# Design review: a helical minibinder for a Clostridium PilZ domain protein

The starting design is a 70-residue minibinder with three helices, rich in arginine along the first and third. Its target is a PilZ domain-containing protein from Clostridium, possibly represented here by a single domain. The model cannot say with confidence how the design sits on it, so there are no dependable contacts at the outset. Every structure and outcome here reflects a prediction model's reading of the interface, and none comes from an experiment.

Target sequence: MRKKQNIYKSSEYIYVKDDEKRKAKRKECNIYIHYPRVNNKSIYENYGEDLAKMEVIDISKFGVKLRTKIKLKEDDFINFSLRLSEKPSFWCMAIVRRVEKYEDYFIIGCEFLSLTLEQMRDIEKYVLSIR

Starting binder sequence: QMTFKEAIREFRRLRRKFVRNGNLSDAELASLEELADAAEGASPDDREFVTELVRSLIRQVNKRRARARQ

Predicted starting complex, target first:
Amino acid sequence: MRKKQNIYKSSEYIYVKDDEKRKAKRKECNIYIHYPRVNNKSIYENYGEDLAKMEVIDISKFGVKLRTKIKLKEDDFINFSLRLSEKPSFWCMAIVRRVEKYEDYFIIGCEFLSLTLEQMRDIEKYVLSIR
Amino acid sequence: QMTFKEAIREFRRLRRKFVRNGNLSDAELASLEELADAAEGASPDDREFVTELVRSLIRQVNKRRARARQ
Repeated sequence: MRKKQNIYKSSEYIYVKDDEKRKAKRKECNIYIHYPRVNNKSIYENYGEDLAKMEVIDISKFGVKLRTKIKLKEDDFINFSLRLSEKPSFWCMAIVRRVEKYEDYFIIGCEFLSLTLEQMRDIEKYVLSIR
Repeated sequence: QMTFKEAIREFRRLRRKFVRNGNLSDAELASLEELADAAEGASPDDREFVTELVRSLIRQVNKRRARARQ
């Protein structure tokens, strides 16, 4: 990876490189997803509202970590609406990359598939905020 | 022919490249267009997912290219 502060073709390119170095930053959070769909199916019928709910516990511009009582597997797709702050929620599609089983729940590592660059920037702003 | 899971893997690769570089080559855009067609053996819902993802990414690339010309 190149060093920071090297050579402008323009200042915009330097800021893009700084944003790329921030792409791995994560923020712990407690954001609830109430009606996720898994593989394009509502899971509410099978699990009811309380068990169908998922919690985003960690987020970056590239993905989310979820806590859930629902067993998912690698390569499952999850669709959900995400609200980070005062801005309107936006639709997300993510793919399961990792599943960790615990006694009472699962931790699911997911990669976003659907985000626009603007949505990625919004998540970065959220991640870098003190709150 | 390409399976649905293979199409998603290739889409992820191209999307990550676009995010990293801010662009894709003309050959890579052509490959994206072919992913939607290559997944034609998938269920209607799965094919719709690939098509939506591909179209969205192509629009983002085109928007970025248009801005770069200004």

Each candidate is made from the current lead, the best design so far, and compared with it. All mutations are in the binder.

## 1. L53R

This mutation puts a positive charge at Leu53 in helix 3, a residue with no established target partner. Predicted affinity decreases, and the starting design remains the current lead. The candidate has no reliable placement either, though the loss of a hydrophobic side chain is a plausible cost.

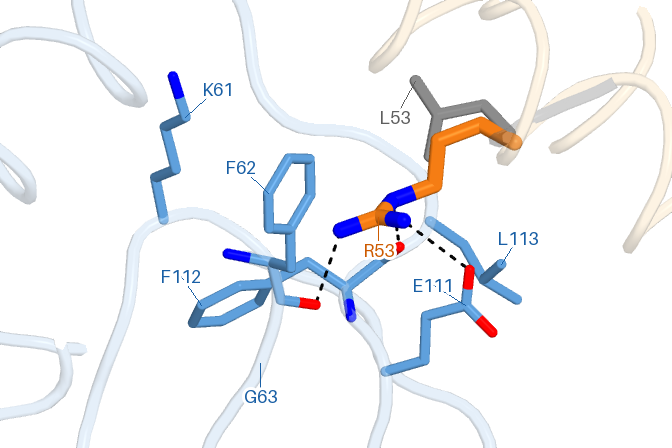
L53R near target Phe62, Glu111 and Leu113, with the old binder overlaid on the new pose, the old side chain in gray, the new one in orange and target residues in blue. These views use one predicted model apiece and draw its polar contacts as dashes; some don't hold up in repeat predictions, and the text doesn't count them.

## 2. L53N and Q60T

Leu53 becomes a small, polar asparagine, while Gln60, two turns along and also without known contacts, becomes threonine. By the model, the candidate is less likely to bind, and neither mutation is kept. Its position on the target is uncertain, and the two effects cannot be separated.

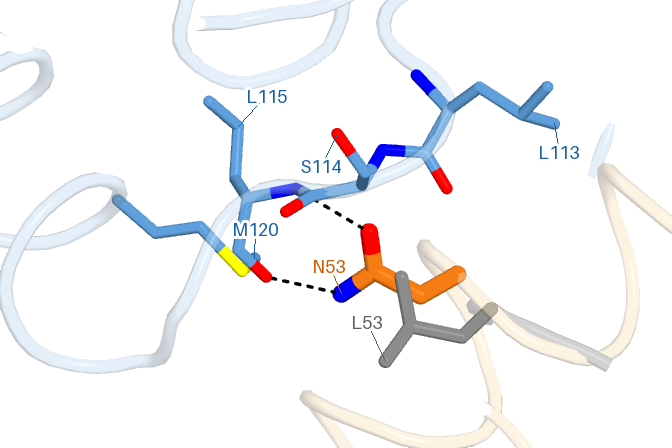
L53N near target Leu113, Ser114, Leu115 and Met120, with the old binder overlaid on the new pose.

## 3. R12W and R15W

Tryptophans replace Arg12 and Arg15, which lie a turn apart in helix 1 and have no assigned partners. The pair is predicted to weaken binding and is dropped. Large aromatic rings do not give the binder a settled position, and either their bulk or the lost charges could be responsible for the decline.

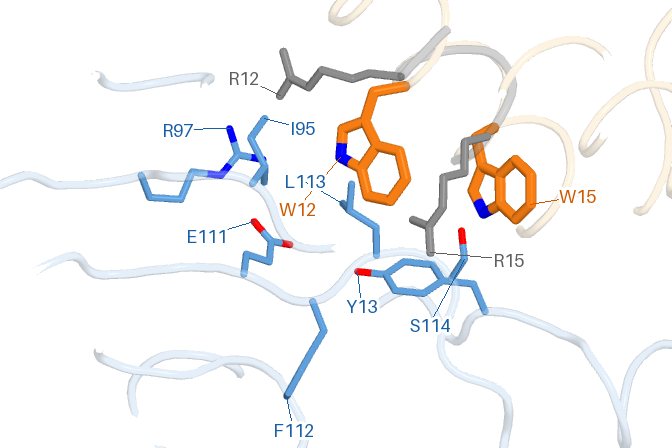
R12W and R15W with target residues including Ile95, Arg97, Glu111 and Leu113.

## 4. R12L and R20K

Still without a defined interface, helix 1 takes a hydrophobic leucine for Arg12 and a similarly charged lysine for Arg20. Predicted affinity is essentially unchanged, so the current lead stands. The placement remains unresolved, which means the tie says little about what either position would do in a formed complex.

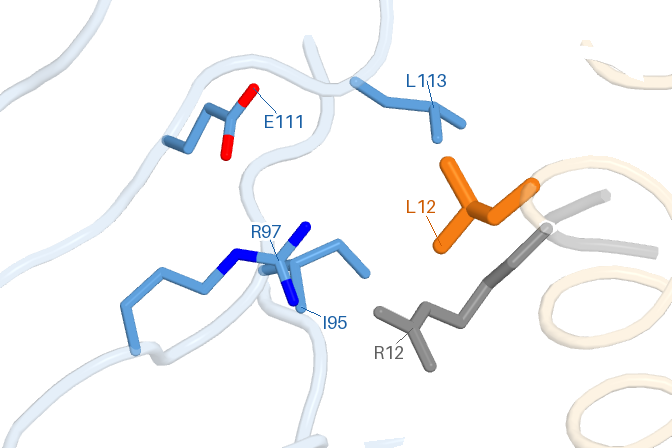
R12L with target Ile95, Arg97, Glu111 and Leu113.

## 5. R15Y

Arg15 alone, its partners unknown, is exchanged for tyrosine, a neutral ring bearing a hydroxyl. The model finds this candidate about as likely to bind as the current lead, and it is not adopted. Neither design docks convincingly, so this is weak evidence that the two side chains are interchangeable.

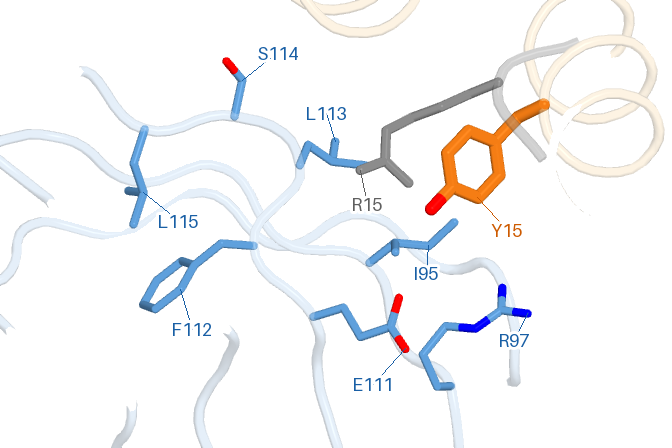
R15Y with target residues including Glu111, Phe112, Leu113 and Leu115.

## 6. L53Q

Glutamine brings a flexible, uncharged amide to the place of Leu53, whose contacts are still undefined. Binding is predicted to weaken, and leucine stays. There is no trustworthy complex to inspect, but the agreement with L53R suggests that this position needs hydrophobic character.

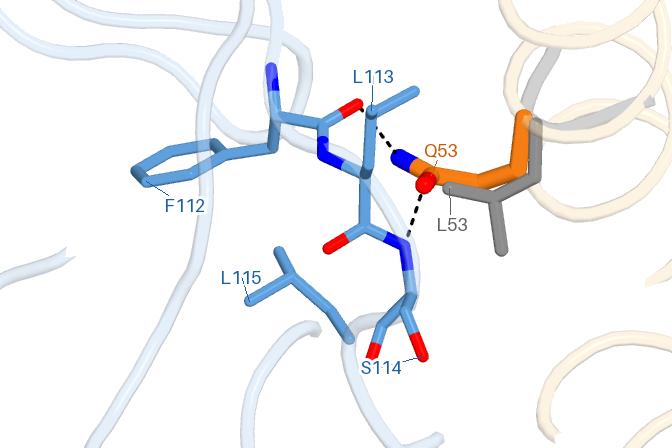
L53Q near target Phe112, Leu113, Ser114 and Leu115, with the old binder overlaid on the new pose.

## 7. F11V

Phe11 in helix 1, with no known target contact, shrinks to valine. The model makes this candidate less likely to bind, and it is set aside. Its placement is again unclear. Valine is smaller and less suited to a helix, so the cost may lie in the binder's own fold.

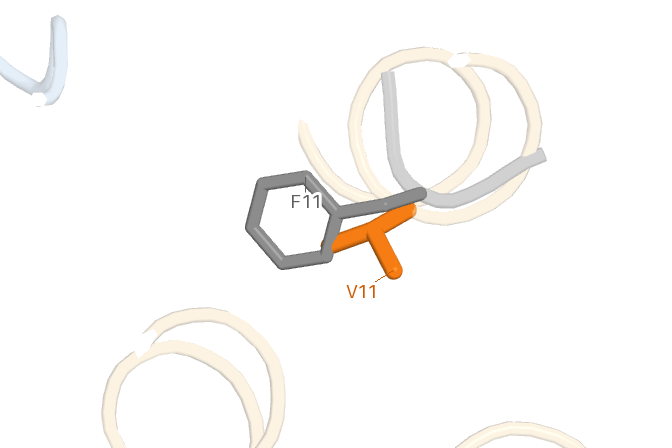
F11V with the old binder overlaid on the new pose and no target residue near enough to draw.

## 8. R64E

This mutation reverses the charge of Arg64, late in helix 3 and without an established partner. Predicted affinity increases sharply, and the candidate becomes the current lead.

The binder now takes a definite position, with Glu64 resting against target Leu117. In helix 1, binder Arg12 forms a salt bridge with target Glu111, and binder Arg15 hydrogen-bonds to the backbone around target Leu113. Binder Leu53 lies against target Met93 and Leu113, consistent with the earlier cost of polar replacements.

A glutamate touching a leucine hardly explains so large a gain. One possibility is that the reversal eases repulsion within the arginine-rich end of helix 3, or between that end and target Arg121.

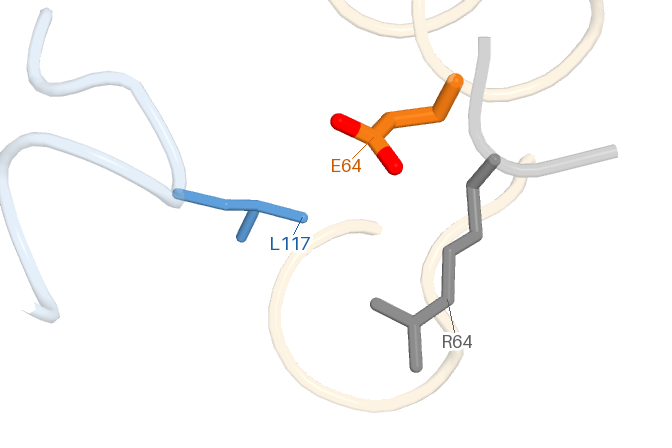
R64E with target Leu117.

## 9. F11Y

Binder Phe11 only grazes target Leu113 in the current lead, and tyrosine adds a hydroxyl to its ring. Predicted affinity holds about level, and the mutation is not carried forward.

Tyr11 presses against target Leu113 and hydrogen-bonds to its backbone. Elsewhere, binder Arg12 gains contact with target Ile95, while binder Phe49 leaves target Asn40. The new hydrogen bond may simply repay the cost of removing water from the hydroxyl.

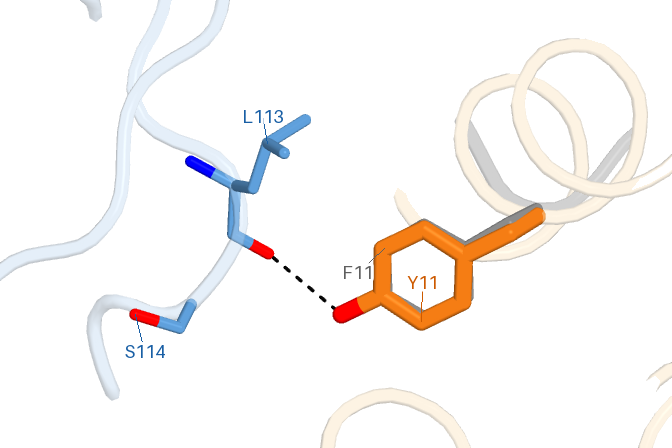
F11Y with target Leu113 and Ser114.

## 10. F18I and E48G

Isoleucine replaces Phe18 in helix 1, which leans on target Leu117, and glycine replaces Glu48 in helix 3, which has no consistent target contact. The candidate is far less likely to bind, by the model, and is discarded.

The binder loses its defined placement. Isoleucine may cover target Leu117 less well than a ring does, and glycine may loosen helix 3, but neither mutation is tested alone.

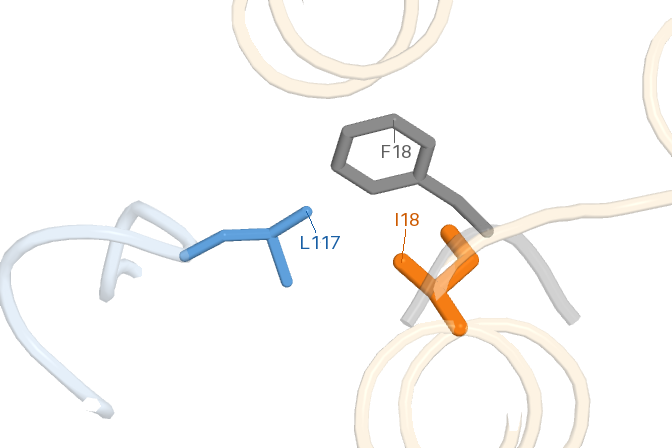
F18I with target Leu117.

## 11. R15M

Binder Arg15 hydrogen-bonds to the backbone of target Phe112, Leu113 and Leu115, and also lies against Leu113. Methionine substitutes a long, flexible, uncharged chain. Predicted affinity decreases steeply, so arginine is retained.

No dependable complex remains. Methionine cannot donate hydrogen bonds to backbone carbonyls, which suggests that arginine's guanidinium group anchors the binder here. The earlier tie for R15Y arises in a design with no settled interface to lose.

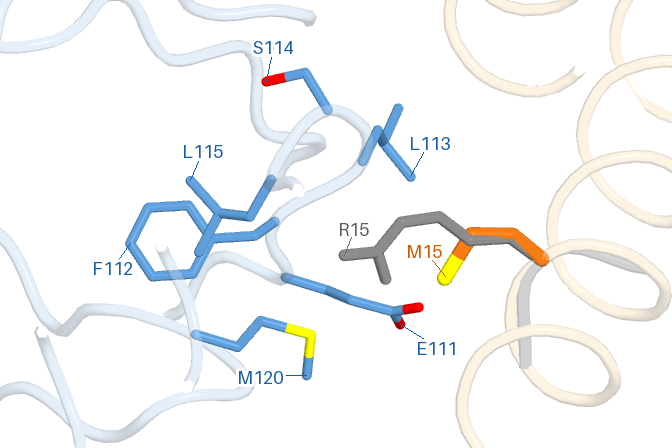
R15M overlaid on the earlier design's pose, with target residues including Phe112, Leu113 and Leu115.

## 12. R12K and F18Y

Binder Arg12, which pairs with target Glu111 and touches target Leu113 and the like-charged Arg97, becomes lysine. Binder Phe18, against target Leu117, becomes tyrosine. Together the mutations are predicted to weaken binding greatly, and both are rejected.

Lys12 keeps the salt bridge and the Leu113 contact and stays near Arg97, while Tyr18 still meets Leu117. However, the whole binder shifts. Its Ile8 moves from target Phe77 to Ile95, and its Val19 and Phe49 reach target Leu117 and Leu113, respectively. Binder Arg15 loses its hydrogen bond to target Phe112, and binder Arg16 its salt bridge to target Glu111. The shifted arrangement may fit less well, though neither mutation can be singled out.

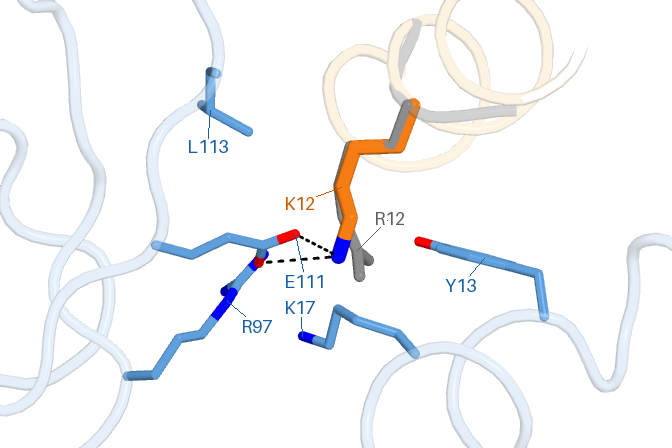
R12K near target Arg97, Glu111 and Leu113, with the old binder overlaid on the new pose.

## 13. R15W

Tryptophan takes the place of binder Arg15, the hydrogen-bond partner of the target backbone at Phe112, Leu113 and Leu115. Binding becomes much less likely in the model, and the current lead is unchanged. The candidate cannot be placed reliably. An indole can donate a hydrogen bond, but the rigid ring probably cannot reproduce arginine's reach and geometry.

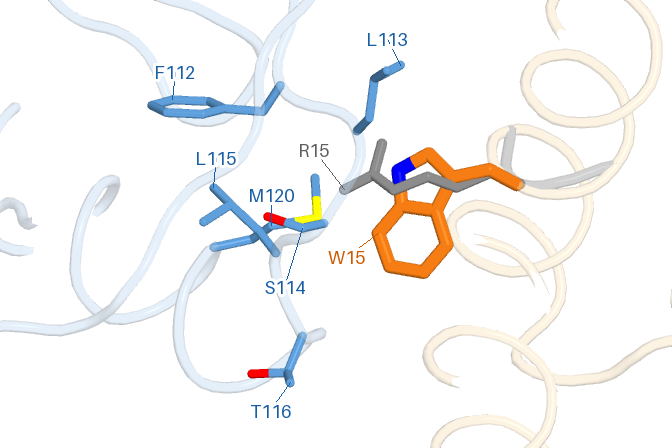
R15W overlaid on the earlier design's pose, with target residues including Phe112, Leu113, Leu115 and Met120.

## 14. L53W

Binder Leu53, nestled against target Met93 and Leu113, grows into tryptophan. A large decrease in predicted affinity follows, and leucine is kept. The model no longer settles on a binding position. Taken with the polar replacements, this suggests that the site is selective for size as well as hydrophobicity, with too little room for an indole.

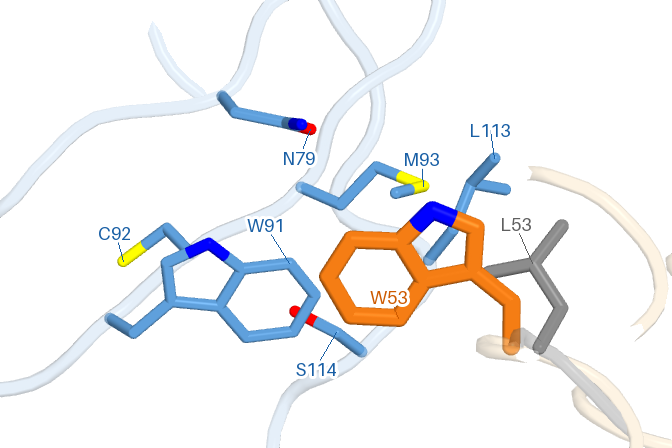
L53W overlaid on the earlier design's pose, with target residues including Asn79, Trp91, Met93 and Leu113.

## 15. G22H and S56T

Histidine replaces Gly22, in the loop after helix 1 and without a lasting target contact. Threonine replaces Ser56 in helix 3, which just brushes target Ser114. The pair is predicted to strengthen binding, and both mutations join R64E in the current lead.

His22 now rests on target Leu117, while Thr56 still only skims Ser114. Binder Phe49 gains contact with target Leu113, and binder Gln60 hydrogen-bonds to the backbone of target Ser114. In exchange, binder Arg15 loses its bond to target Phe112, binder Arg16 its salt bridge to target Glu111, and Phe49 its contact with target Asn40. Fuller cover of Leu117 is a reasonable explanation, but threonine could also contribute by adjusting how helix 3 sits.

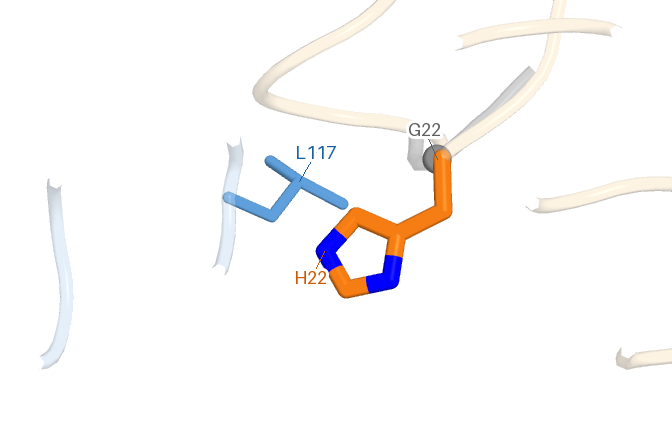
G22H with target Leu117.

## 16. R67K

Arg67, near the end of binder helix 3 and close to the positive charge of target Arg121, changes to lysine. The model shows no appreciable change in affinity, and arginine stays. Lys67 is also near Arg121, so any repulsion presumably persists.

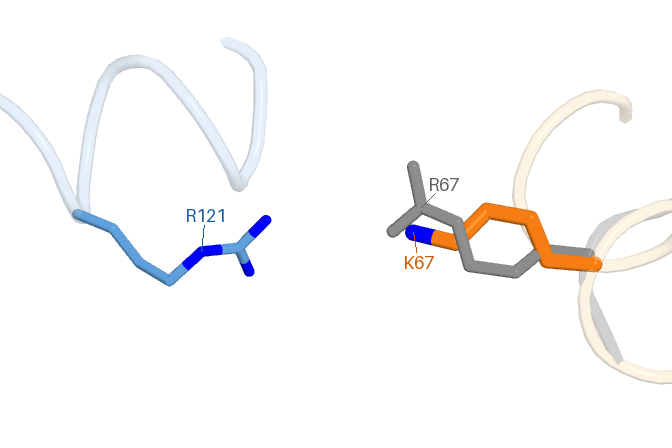
R67K with target Arg121.

## 17. R15F

In the current lead, binder Arg15 touches target Leu113 and hydrogen-bonds to the backbone of Leu113 and Leu115. Replacing it with phenylalanine is predicted to weaken binding severely, and the mutation is dropped. The placement becomes uncertain, as it does with methionine and tryptophan. This supports the inference that hydrophobic bulk cannot stand in for arginine's bonds to the backbone.

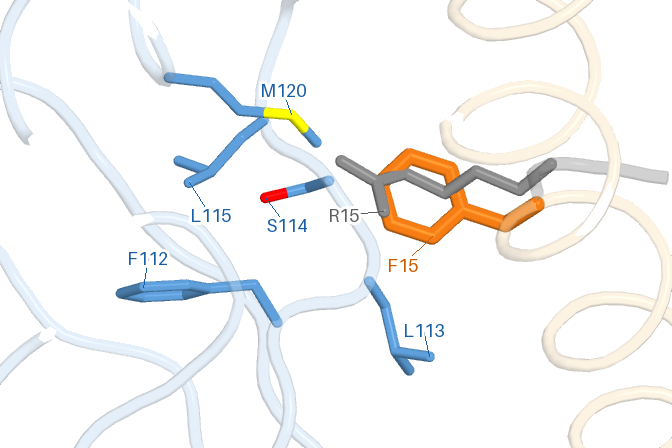
R15F with target Phe112, Leu113, Ser114, Leu115 and Met120.

## 18. E52D and Q60M

Binder Glu52, which lies along target Met93, shortens to aspartate. Binder Gln60, which hydrogen-bonds to the backbone of target Ser114 and touches target Thr116, becomes methionine. Predicted affinity decreases markedly, and neither mutation advances.

The model offers no firm arrangement for this candidate. Methionine cannot make the amide's hydrogen bond, while aspartate has less reach and a lower helix propensity than glutamate. Either or both could account for the loss.

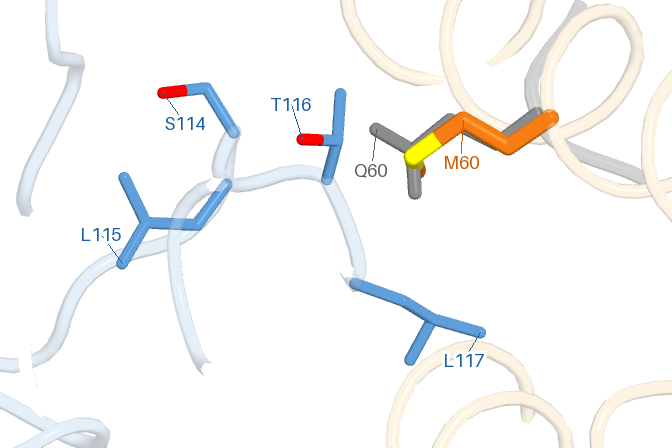
Q60M with target Ser114, Leu115, Thr116 and Leu117.

## 19. F49T

Phe49 in binder helix 3 spreads across target Phe77, Met93 and Leu113, and this mutation swaps it for a small, polar threonine. By the model, binding is about equally likely, so the current lead keeps phenylalanine.

Thr49 maintains contact with target Met93 and hydrogen-bonds to target Asn40, while binder Glu52 parts from Met93. The new polar interaction may offset the lost hydrophobic contact.

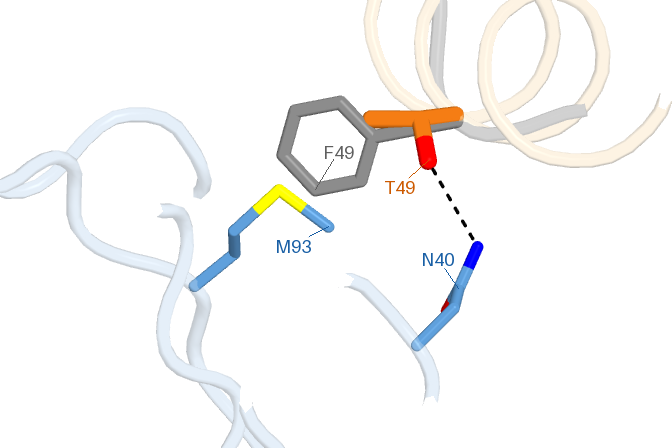
F49T near target Asn40 and Met93, with the old binder overlaid on the new pose.

## The final design

The best design overall is candidate 15, carrying G22H, S56T and R64E. It is predicted to bind far more strongly than the starting design, and the model is confident about its interface.

Final binder sequence: QMTFKEAIREFRRLRRKFVRNHNLSDAELASLEELADAAEGASPDDREFVTELVRTLIRQVNKERARARQ

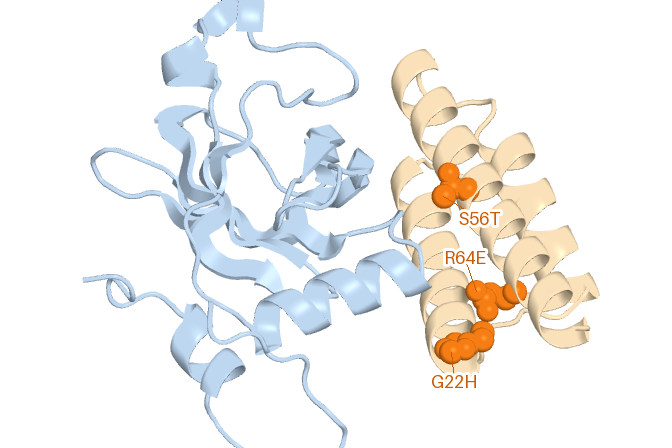
The whole final complex, with the target in pale blue, the binder in pale orange and side chains that differ from the start as orange spheres.

## What this target wants from a binder

The predictions favor a binder that lays helices 1 and 3 around target Leu113 and its loop, combining backbone hydrogen bonds with closely fitted hydrophobic contact. The clearest preferences are arginine at binder position 15, reaching the backbone of target Leu113 and Leu115, and a medium-sized hydrophobic residue, here leucine, at position 53 against target Met93 and Leu113.

Target Leu117 is a second focus, surrounded by binder Phe18, His22 and Glu64. Glutamate in place of arginine at position 64 is the only single mutation with a large predicted gain. His22 is supported only together with Thr56. Binder Arg12, paired with target Glu111, and binder Gln60, bonded to target Ser114, also look worth keeping, as do binder Phe18 and Glu52, although the evidence for each comes from double mutations.

Toward the edges, binder Lys5, Asp45 and Lys63 form modelled salt bridges with target Asp75, Lys41 and Glu118, respectively. Binder Phe4 and Val19 meet target Phe77 and Met120. None of these binder positions is tested by mutation. There is some freedom elsewhere, since tyrosine at 11, threonine at 49 and lysine at 67 each leave predicted affinity about the same.

The predictions argue against hydrophobic or aromatic substitutes for binder Arg15 in a formed interface, polar or oversized residues at 53, valine at 11 and a return to arginine at 64. They also favor caution with conservative mutations, since R12K with F18Y preserves most local contacts yet shifts the binder and greatly lowers predicted affinity.